User: The target is antibiotic biosynthesis monooxygenase.

Target sequence: MRAMTVVKFKPKPGMEEEFEALYKSLKREFDGLRRMSLVKSTDGGYFGVGEWDSFDHLVAARQAMQDNLDKFRHTLSSFSEDMGVTDAMSGNVAFRWKFDGAVNGQ

Starting binder: MDFSGLSREEKTAVYEELAEQIFALARRVRNRSDNPEDRAFARVVLRPGRIMLASDEELQKLLDKLQRLAAELQ

Predicted complex (target, then binder):
């Protein structure tokens, strides 16, 4: 069953470009990772979206994702004193719709 | 404690043990605390995936806080 995670980041003021550059430069050679996007929100925050072959693949990748985070952690503000520099949510994909983009190619 | 020699698989096992303790304490605080702020904190900790990217230091701080909150339960 496919899994997804969403991770919010809040770059420090003035470090947004450095955060993006570091985030883009990191290799993500994780077993079961199918796609990943970084989304810039209108409030200046970011969230990364990852899709995985299974929740187990996501869990197995935890330490590698931590190693990557350590390389750009210095660009991030904490969300709270207690919860650190990420705000994440994960789960199994209950449904996935596929849309035929070729229909719009007329 | 020195974890510098651990493989990624061994670090994952350490994470799973810490997370299990954190979740058990968070459930007790969510279910038993009379303090609404503490219950809200526990609910955030229990959100699926919330702590998965927490550093070892961040995990230890969470565990220490939840241990204190759980010790205050009647």
């Amino acid at each position: 069953m496919r899994a997804m995670t969403v991770v919010k980041f809040k770059p420090k003021p003035g470090m947004e470009e450095e955060f993006e550059a570091l985030y883009k430069s990191l290799k993500r050679e994780f077993d079961g990772l199918r796609r990943m996007s970084l989304v810039k929100s209108t409030d200046g925050g970011y969230f990364g979206v990852g899709e995985w072959d299974s929740f187990d693949h996501l869990v197995a990748a935890r330490q590698a994702m931590q190693d990557n985070l350590d390389k750009f952690r210095h660009t991030l503000s904490s969300f709270s004193e207690d919860m650190g520099v990420t705000d994440a949510m994960s789960g199994n994909v209950a449904f996935r719709w596929k849309f035929d983009g070729a229909v719009n190619g007329q | 404690m020195d974890f510098s020699g651990l493989s990624r698989e061994e670090k994952t096992a350490v994470y799973e043990e810490l997370a299990e303790q954190i979740f058990a304490l968070a459930r007790r605080v969510r279910n038993r605390s009379d303090n609404p702020e503490d219950r809200a904190f526990a609910r955030v900790v229990l959100r699926p995936g919330r702590i998965m990217l927490a550093s070892d230091e961040e995990l230890q701080k969470l565990l220490d806080k939840l241990q204190r909150l759980a010790a205050e339960l009647q």

Reply: Every structure and binding outcome discussed here is computed rather than measured.

User: What happens to binding if we go with K11E/M52Y?

Reply: Predicted binding is roughly unchanged, so the starting binder remains the template. Glu11, in the first helix, rests against target Gln63 as lysine did. In the binder's loop, Tyr52 keeps the backbone hydrogen bond to target Arg62 but loses methionine's packing on Leu58 and Arg62. Binder Arg8 also loses its packing on target Gln63 and its salt bridge to Asp67, with little apparent cost.

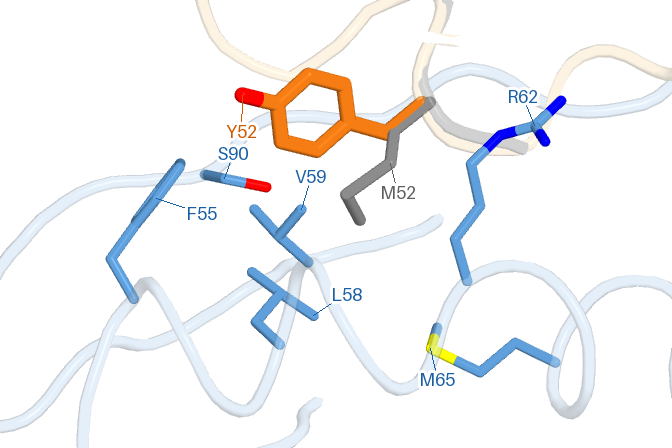
M52Y, with the old side chain gray, the new one orange, and target residues including Leu58, Val59 and Arg62 blue. Throughout, dashed lines are the polar contacts of just the one model drawn; the text counts only contacts that most of the models share.

User: After K11Q/P48S, does the binder attach better than before?

Reply: No, it is predicted to attach far less well, with no reliable placement on the target. The template's Lys11 touches target Gln63, and its loop residue Pro48 forms a backbone hydrogen bond with target Ser90. Serine may loosen that loop, though the two mutations cannot be separated.

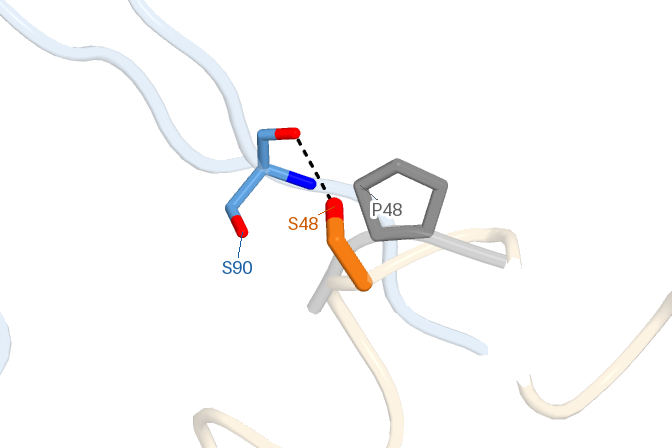
P48S beside target Ser90.

User: If we introduce G49I/K65I, should we expect improvement?

Reply: No, expect a decline, and an uncertain binding position. Binder Gly49 only grazes target Ala88 and Ser90, and a branched side chain could distort the loop there. In the third helix, isoleucine cannot reproduce Lys65's salt bridge to target Asp82. Either could be responsible.

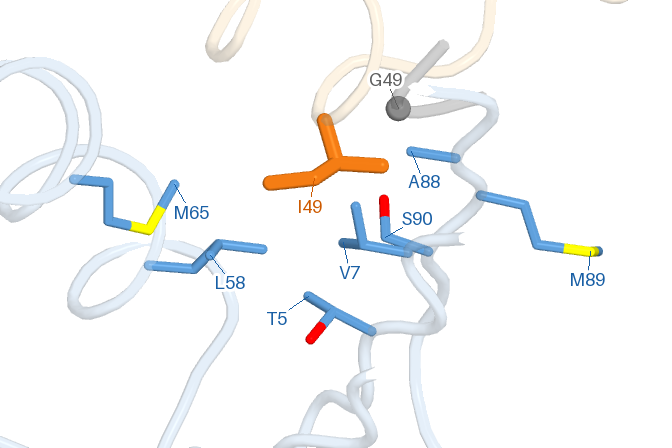
G49I near target Val7, Ala88 and Ser90.

User: Estimate whether R50K/A54L improves, impairs or maintains binding.

Reply: It likely maintains binding, and the template stays. In the loop, Lys50 keeps the salt bridge to target Asp87 but loses arginine's hydrogen bond to the Thr86 backbone. Leu54 adds hydrophobic contact with target Met83. Binder Asp56 also pairs with target Arg62, while binder Glu58 leaves target Gly84. Gains and losses may cancel.

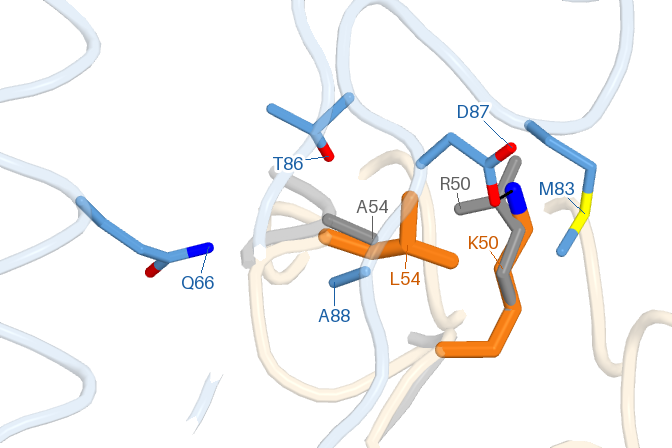
R50K/A54L with target Met83, Thr86 and Asp87.

User: What does K11E/S55H do to binding?

Reply: Predicted binding gets weaker, and the model cannot place this variant with confidence. The template's loop residue Ser55 just brushes target Gln66 and Arg73, where a bulkier histidine may fit poorly. Glu11 was tolerated earlier, which casts suspicion on His55 without isolating it.

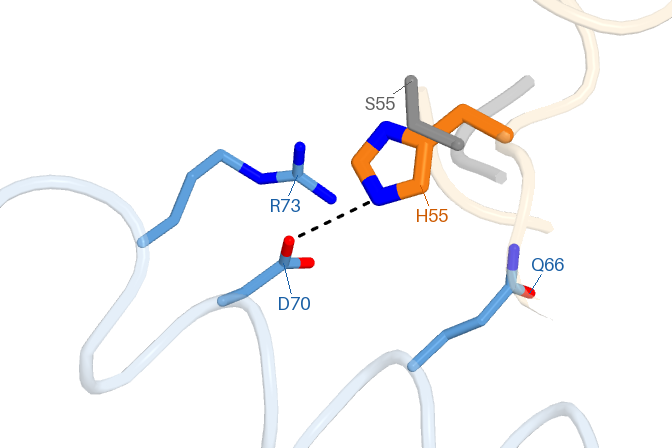
S55H near target Gln66, Asp70 and Arg73.

User: Does R47T/S55G make the binder attach better?

Reply: No, it is predicted to attach less well, with no dependable pose. Binder Arg47 forms a salt bridge with target Asp87, hydrogen-bonds to the Ala88 backbone and lies against Met89. Threonine lacks the charge and reach for that job, and Gly55 may also make the loop floppier.

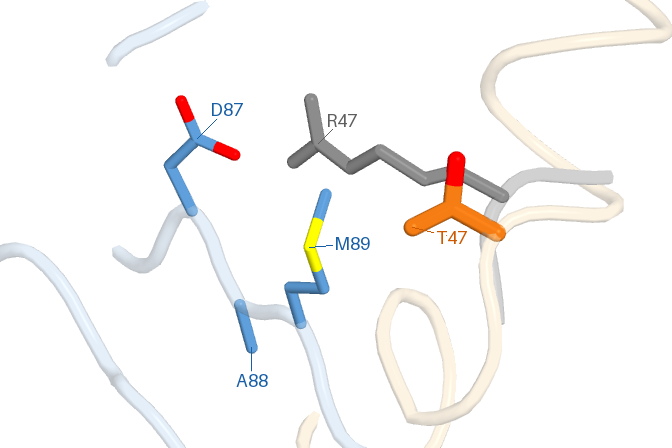
R47T facing target Asp87, Ala88 and Met89.

User: Should we expect improvement from R8K/Y15V/F41L?

Reply: No, expect a steep decline, with the binding position unresolved. Lys8 keeps the charge that pairs with target Asp67. However, the binder's helices lose the aromatic rings of Tyr15, against target Arg62, and Phe41, against Asp82 and Met83. Smaller side chains plausibly leave gaps.

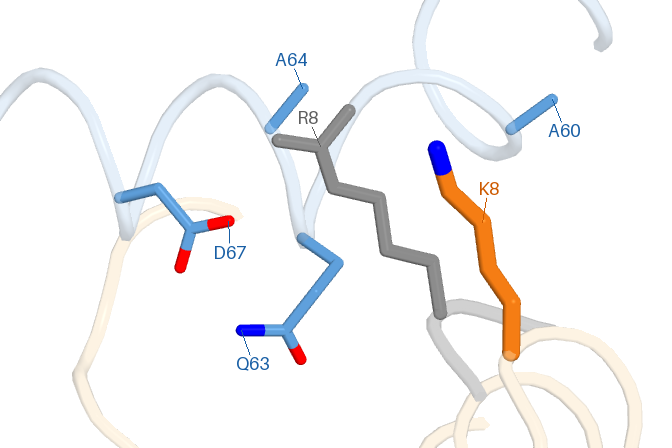
R8K near target Gln63, Ala64 and Asp67.

User: Would Y15W/F41Y/E58G improve, impair or maintain binding?

Reply: It likely impairs binding severely, and no trustworthy pose emerges. Binder positions 15 and 41 stay aromatic but grow, which may spoil their fit. Gly58 removes glutamate's salt bridge to target Arg73 and could destabilize the third helix. The blame cannot be divided.

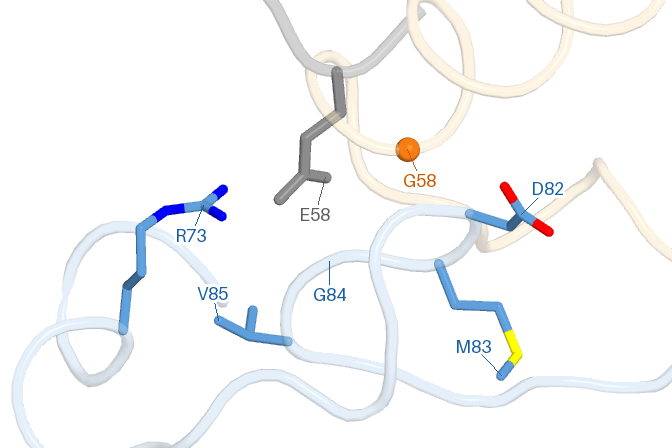
E58G near target Arg73, Gly84 and Val85.

User: What happens if we go with M52Q/L53I?

Reply: Binding weakens in the prediction, and placement becomes unreliable. The template's Met52 lies on target Leu58 and Arg62, and its Leu53 on target Val7 and Met65. Glutamine brings polarity to a largely hydrophobic patch, while isoleucine branches closer to the backbone and may fit differently.

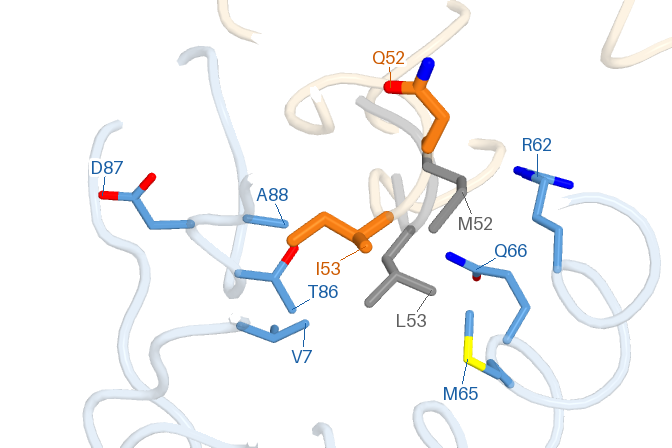
M52Q/L53I laid onto the template's pose, with target Val7, Arg62, Met65 and Gln66.

User: After R8D/K11R/A54M, does the binder attach better?

Reply: Yes, it is predicted to attach better, and this variant becomes the template. Met54 keeps the backbone hydrogen bonds to target Arg62 and Gln66 and reaches Met83. Asp8 and Arg11 both touch target Gln63, although Asp8 replaces the salt bridge to Asp67 with a like-charge encounter. The added packing may help, but Leu54 made that contact without a net gain, so the cause is unsettled.

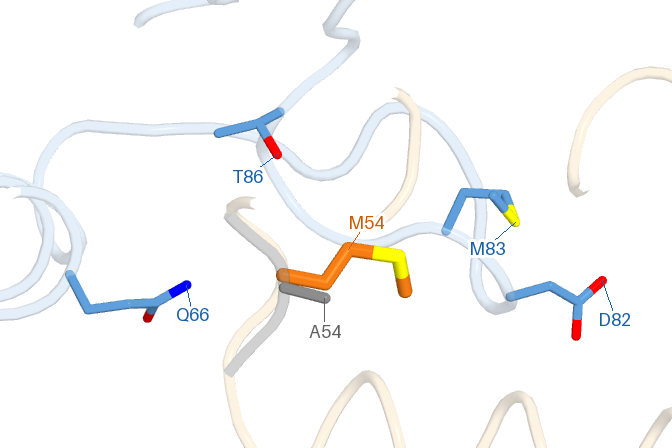
A54M with target Gln66 and Met83.

User: If we introduce P48T/M52F, should the binder improve?

Reply: Yes, improvement is expected, and both mutations join the template. Thr48 preserves the backbone bond to target Ser90 and touches Phe55. Phe52 covers target Val59 as well as Leu58 and Arg62, and binder Arg50 gains a backbone hydrogen bond with target Ala88. A ring without tyrosine's hydroxyl may suit this hydrophobic patch.

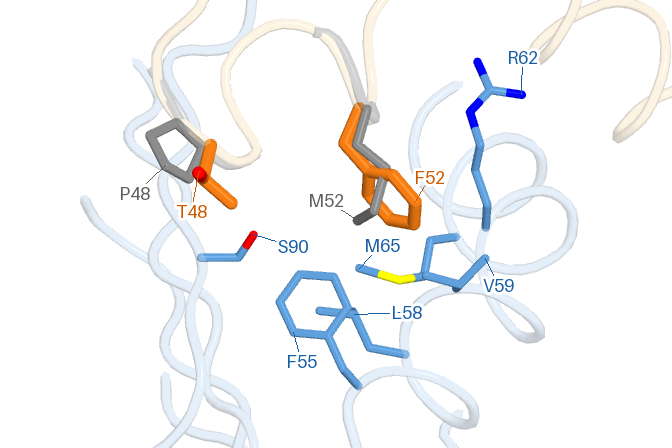
P48T/M52F with target Phe55, Leu58, Val59, Arg62 and Ser90.

User: What is your estimate for D56L/Q74N?

Reply: It likely improves binding, and both mutations are carried forward. Neither position, in the binder's third helix or at its tail, touches the target consistently before or after. Binder Met54 even loses its backbone bond to target Gln66, so the contacts do not explain the gain.

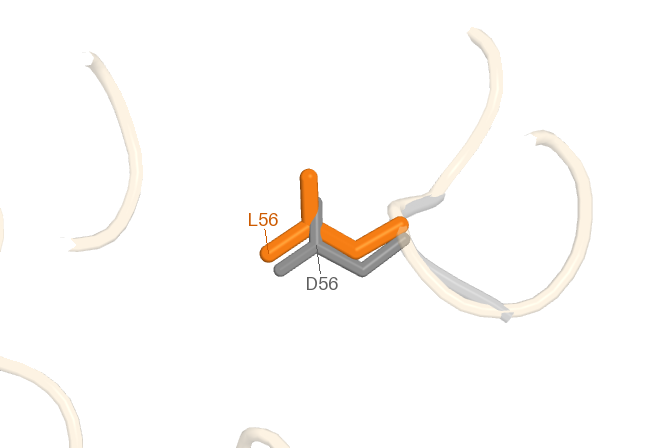
D56L, with no target residue close enough to be drawn.

User: How does binding respond to D8K/R47Q/L62W?

Reply: Predicted binding gets much weaker, with no credible pose. Lys8 should relieve repulsion from target Asp67, but Gln47 cannot form the salt bridge to target Asp87. Tryptophan may also be too large where binder Leu62 meets target Met83. This is another decline accompanying the loss of Arg47, again with other mutations present.

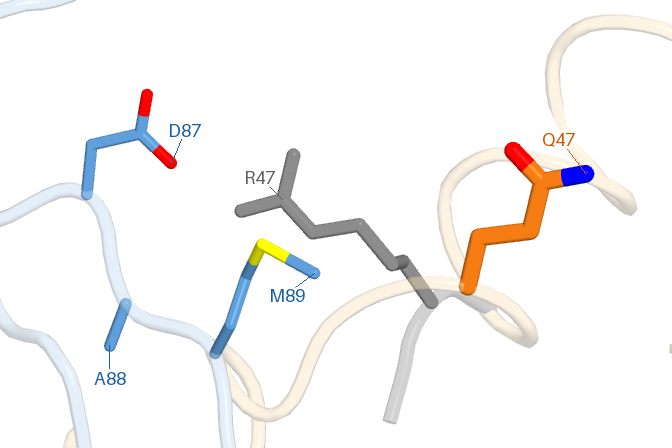
R47Q facing target Asp87, Ala88 and Met89.

User: Does the binder attach better with T12E/T48P?

Reply: No, it is predicted to attach about as before, so the template stands. In the first helix, Thr12 only skims target Gln63, whereas Glu12 forms a salt bridge with Arg62. Restoring Pro48 loses the backbone bond to target Ser90, while binder Met54 regains its bond to target Gln66. This hints that Phe52 mattered more than Thr48 earlier, though Glu12 could mask a loss.

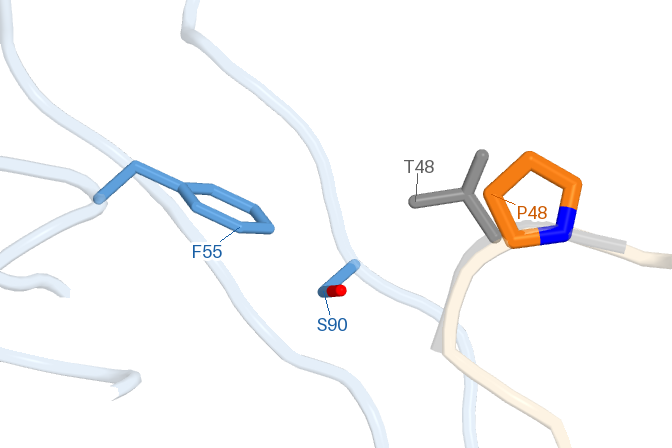
T48P near target Phe55 and Ser90.

User: Should we expect T48Y/L53V/E58Y to improve the binder?

Reply: No, expect a large decline and no settled pose. Valine is shorter than binder Leu53, which nestles against target Val7, Met65 and Thr86. Tyr58 gives up the charge that pairs with target Arg73, and Tyr48 may crowd the loop beside target Ser90.

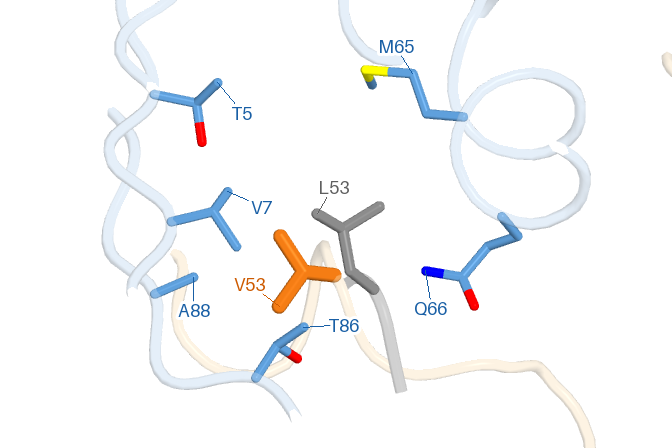
L53V among target Val7, Met65 and Thr86.

User: Estimate whether L53V/E58N improves, impairs or maintains binding.

Reply: It likely impairs binding greatly, again without a reliable pose, so a severe drop does not require Tyr48. Binder Glu58 pairs with target Arg73 and hydrogen-bonds to the Val85 backbone, and asparagine is shorter and neutral. Underfilling at position 53, the lost charge, or both could be responsible.

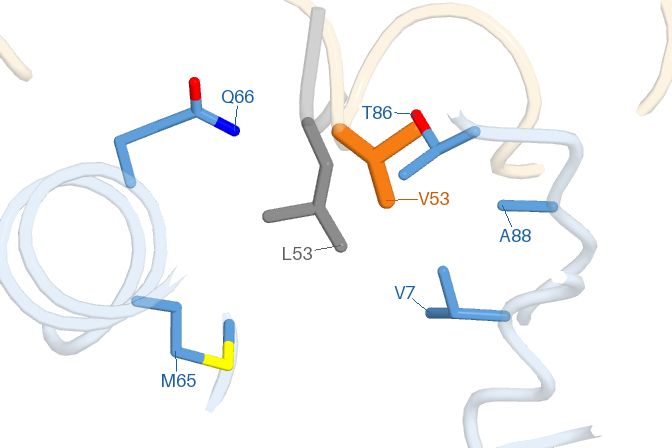
L53V with target Val7, Met65, Gln66 and Ala88.

User: What happens to binding with T12E/E20R/L73I?

Reply: Very little in the prediction, so these mutations are not kept. Glu12 again pairs with target Arg62, and binder Met54 regains its bond to target Gln66, but binder Asp8 and Arg11 leave target Gln63. Binder positions 20 and 73 make no lasting target contact. An extra salt bridge evidently need not bring a net gain.

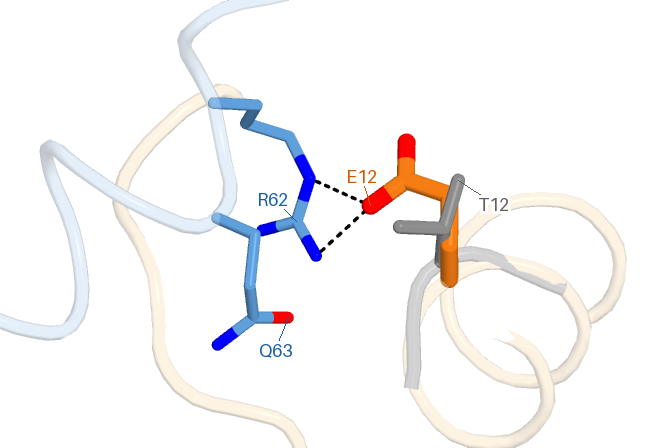
T12E beside target Arg62 and Gln63.

User: Which design is best overall, and what does this target want?

Reply: The best carries R8D/K11R/P48T/M52F/A54M/D56L/Q74N. It has a confidently modelled interface and is predicted to bind far better than the start.

Final binder: MDFSGLSDEERTAVYEELAEQIFALARRVRNRSDNPEDRAFARVVLRTGRIFLMSLEELQKLLDKLQRLAAELN

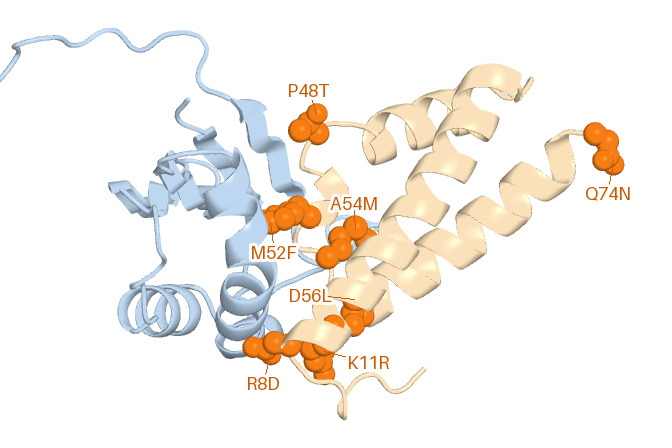
The whole final complex, with the target pale blue, the binder pale orange, and side chains that differ from the start as orange spheres.

The predictions favor a binder loop that runs along the target's strand from Asp87 to Ser90, with backbone hydrogen bonds and positive side chains facing Asp87: arginine at 47, and arginine or perhaps lysine at 50. They favor threonine or proline at 48 and glycine at 49. The loop's hydrophobic anchors are Phe52, on target Leu58, Val59 and Arg62, and Leu53, on target Val7, Met65 and Thr86.

Around the loop, the preferred design surrounds target Met83 with binder Phe41, Val45, Met54 and Leu62, and rests Tyr15 on target Arg62. Binder Glu58 and Lys65 supply opposite charges to target Arg73 and Asp82. Binder positions 8, 11 and 12 appear more forgiving.

The predictions argue against neutralizing binder Arg47, Glu58 or Lys65, putting glutamine at 52 or a beta-branched residue at 53, replacing Ser55, or resizing the aromatics at 15 and 41. Every variant combines mutations, so these preferences for individual positions remain inferences.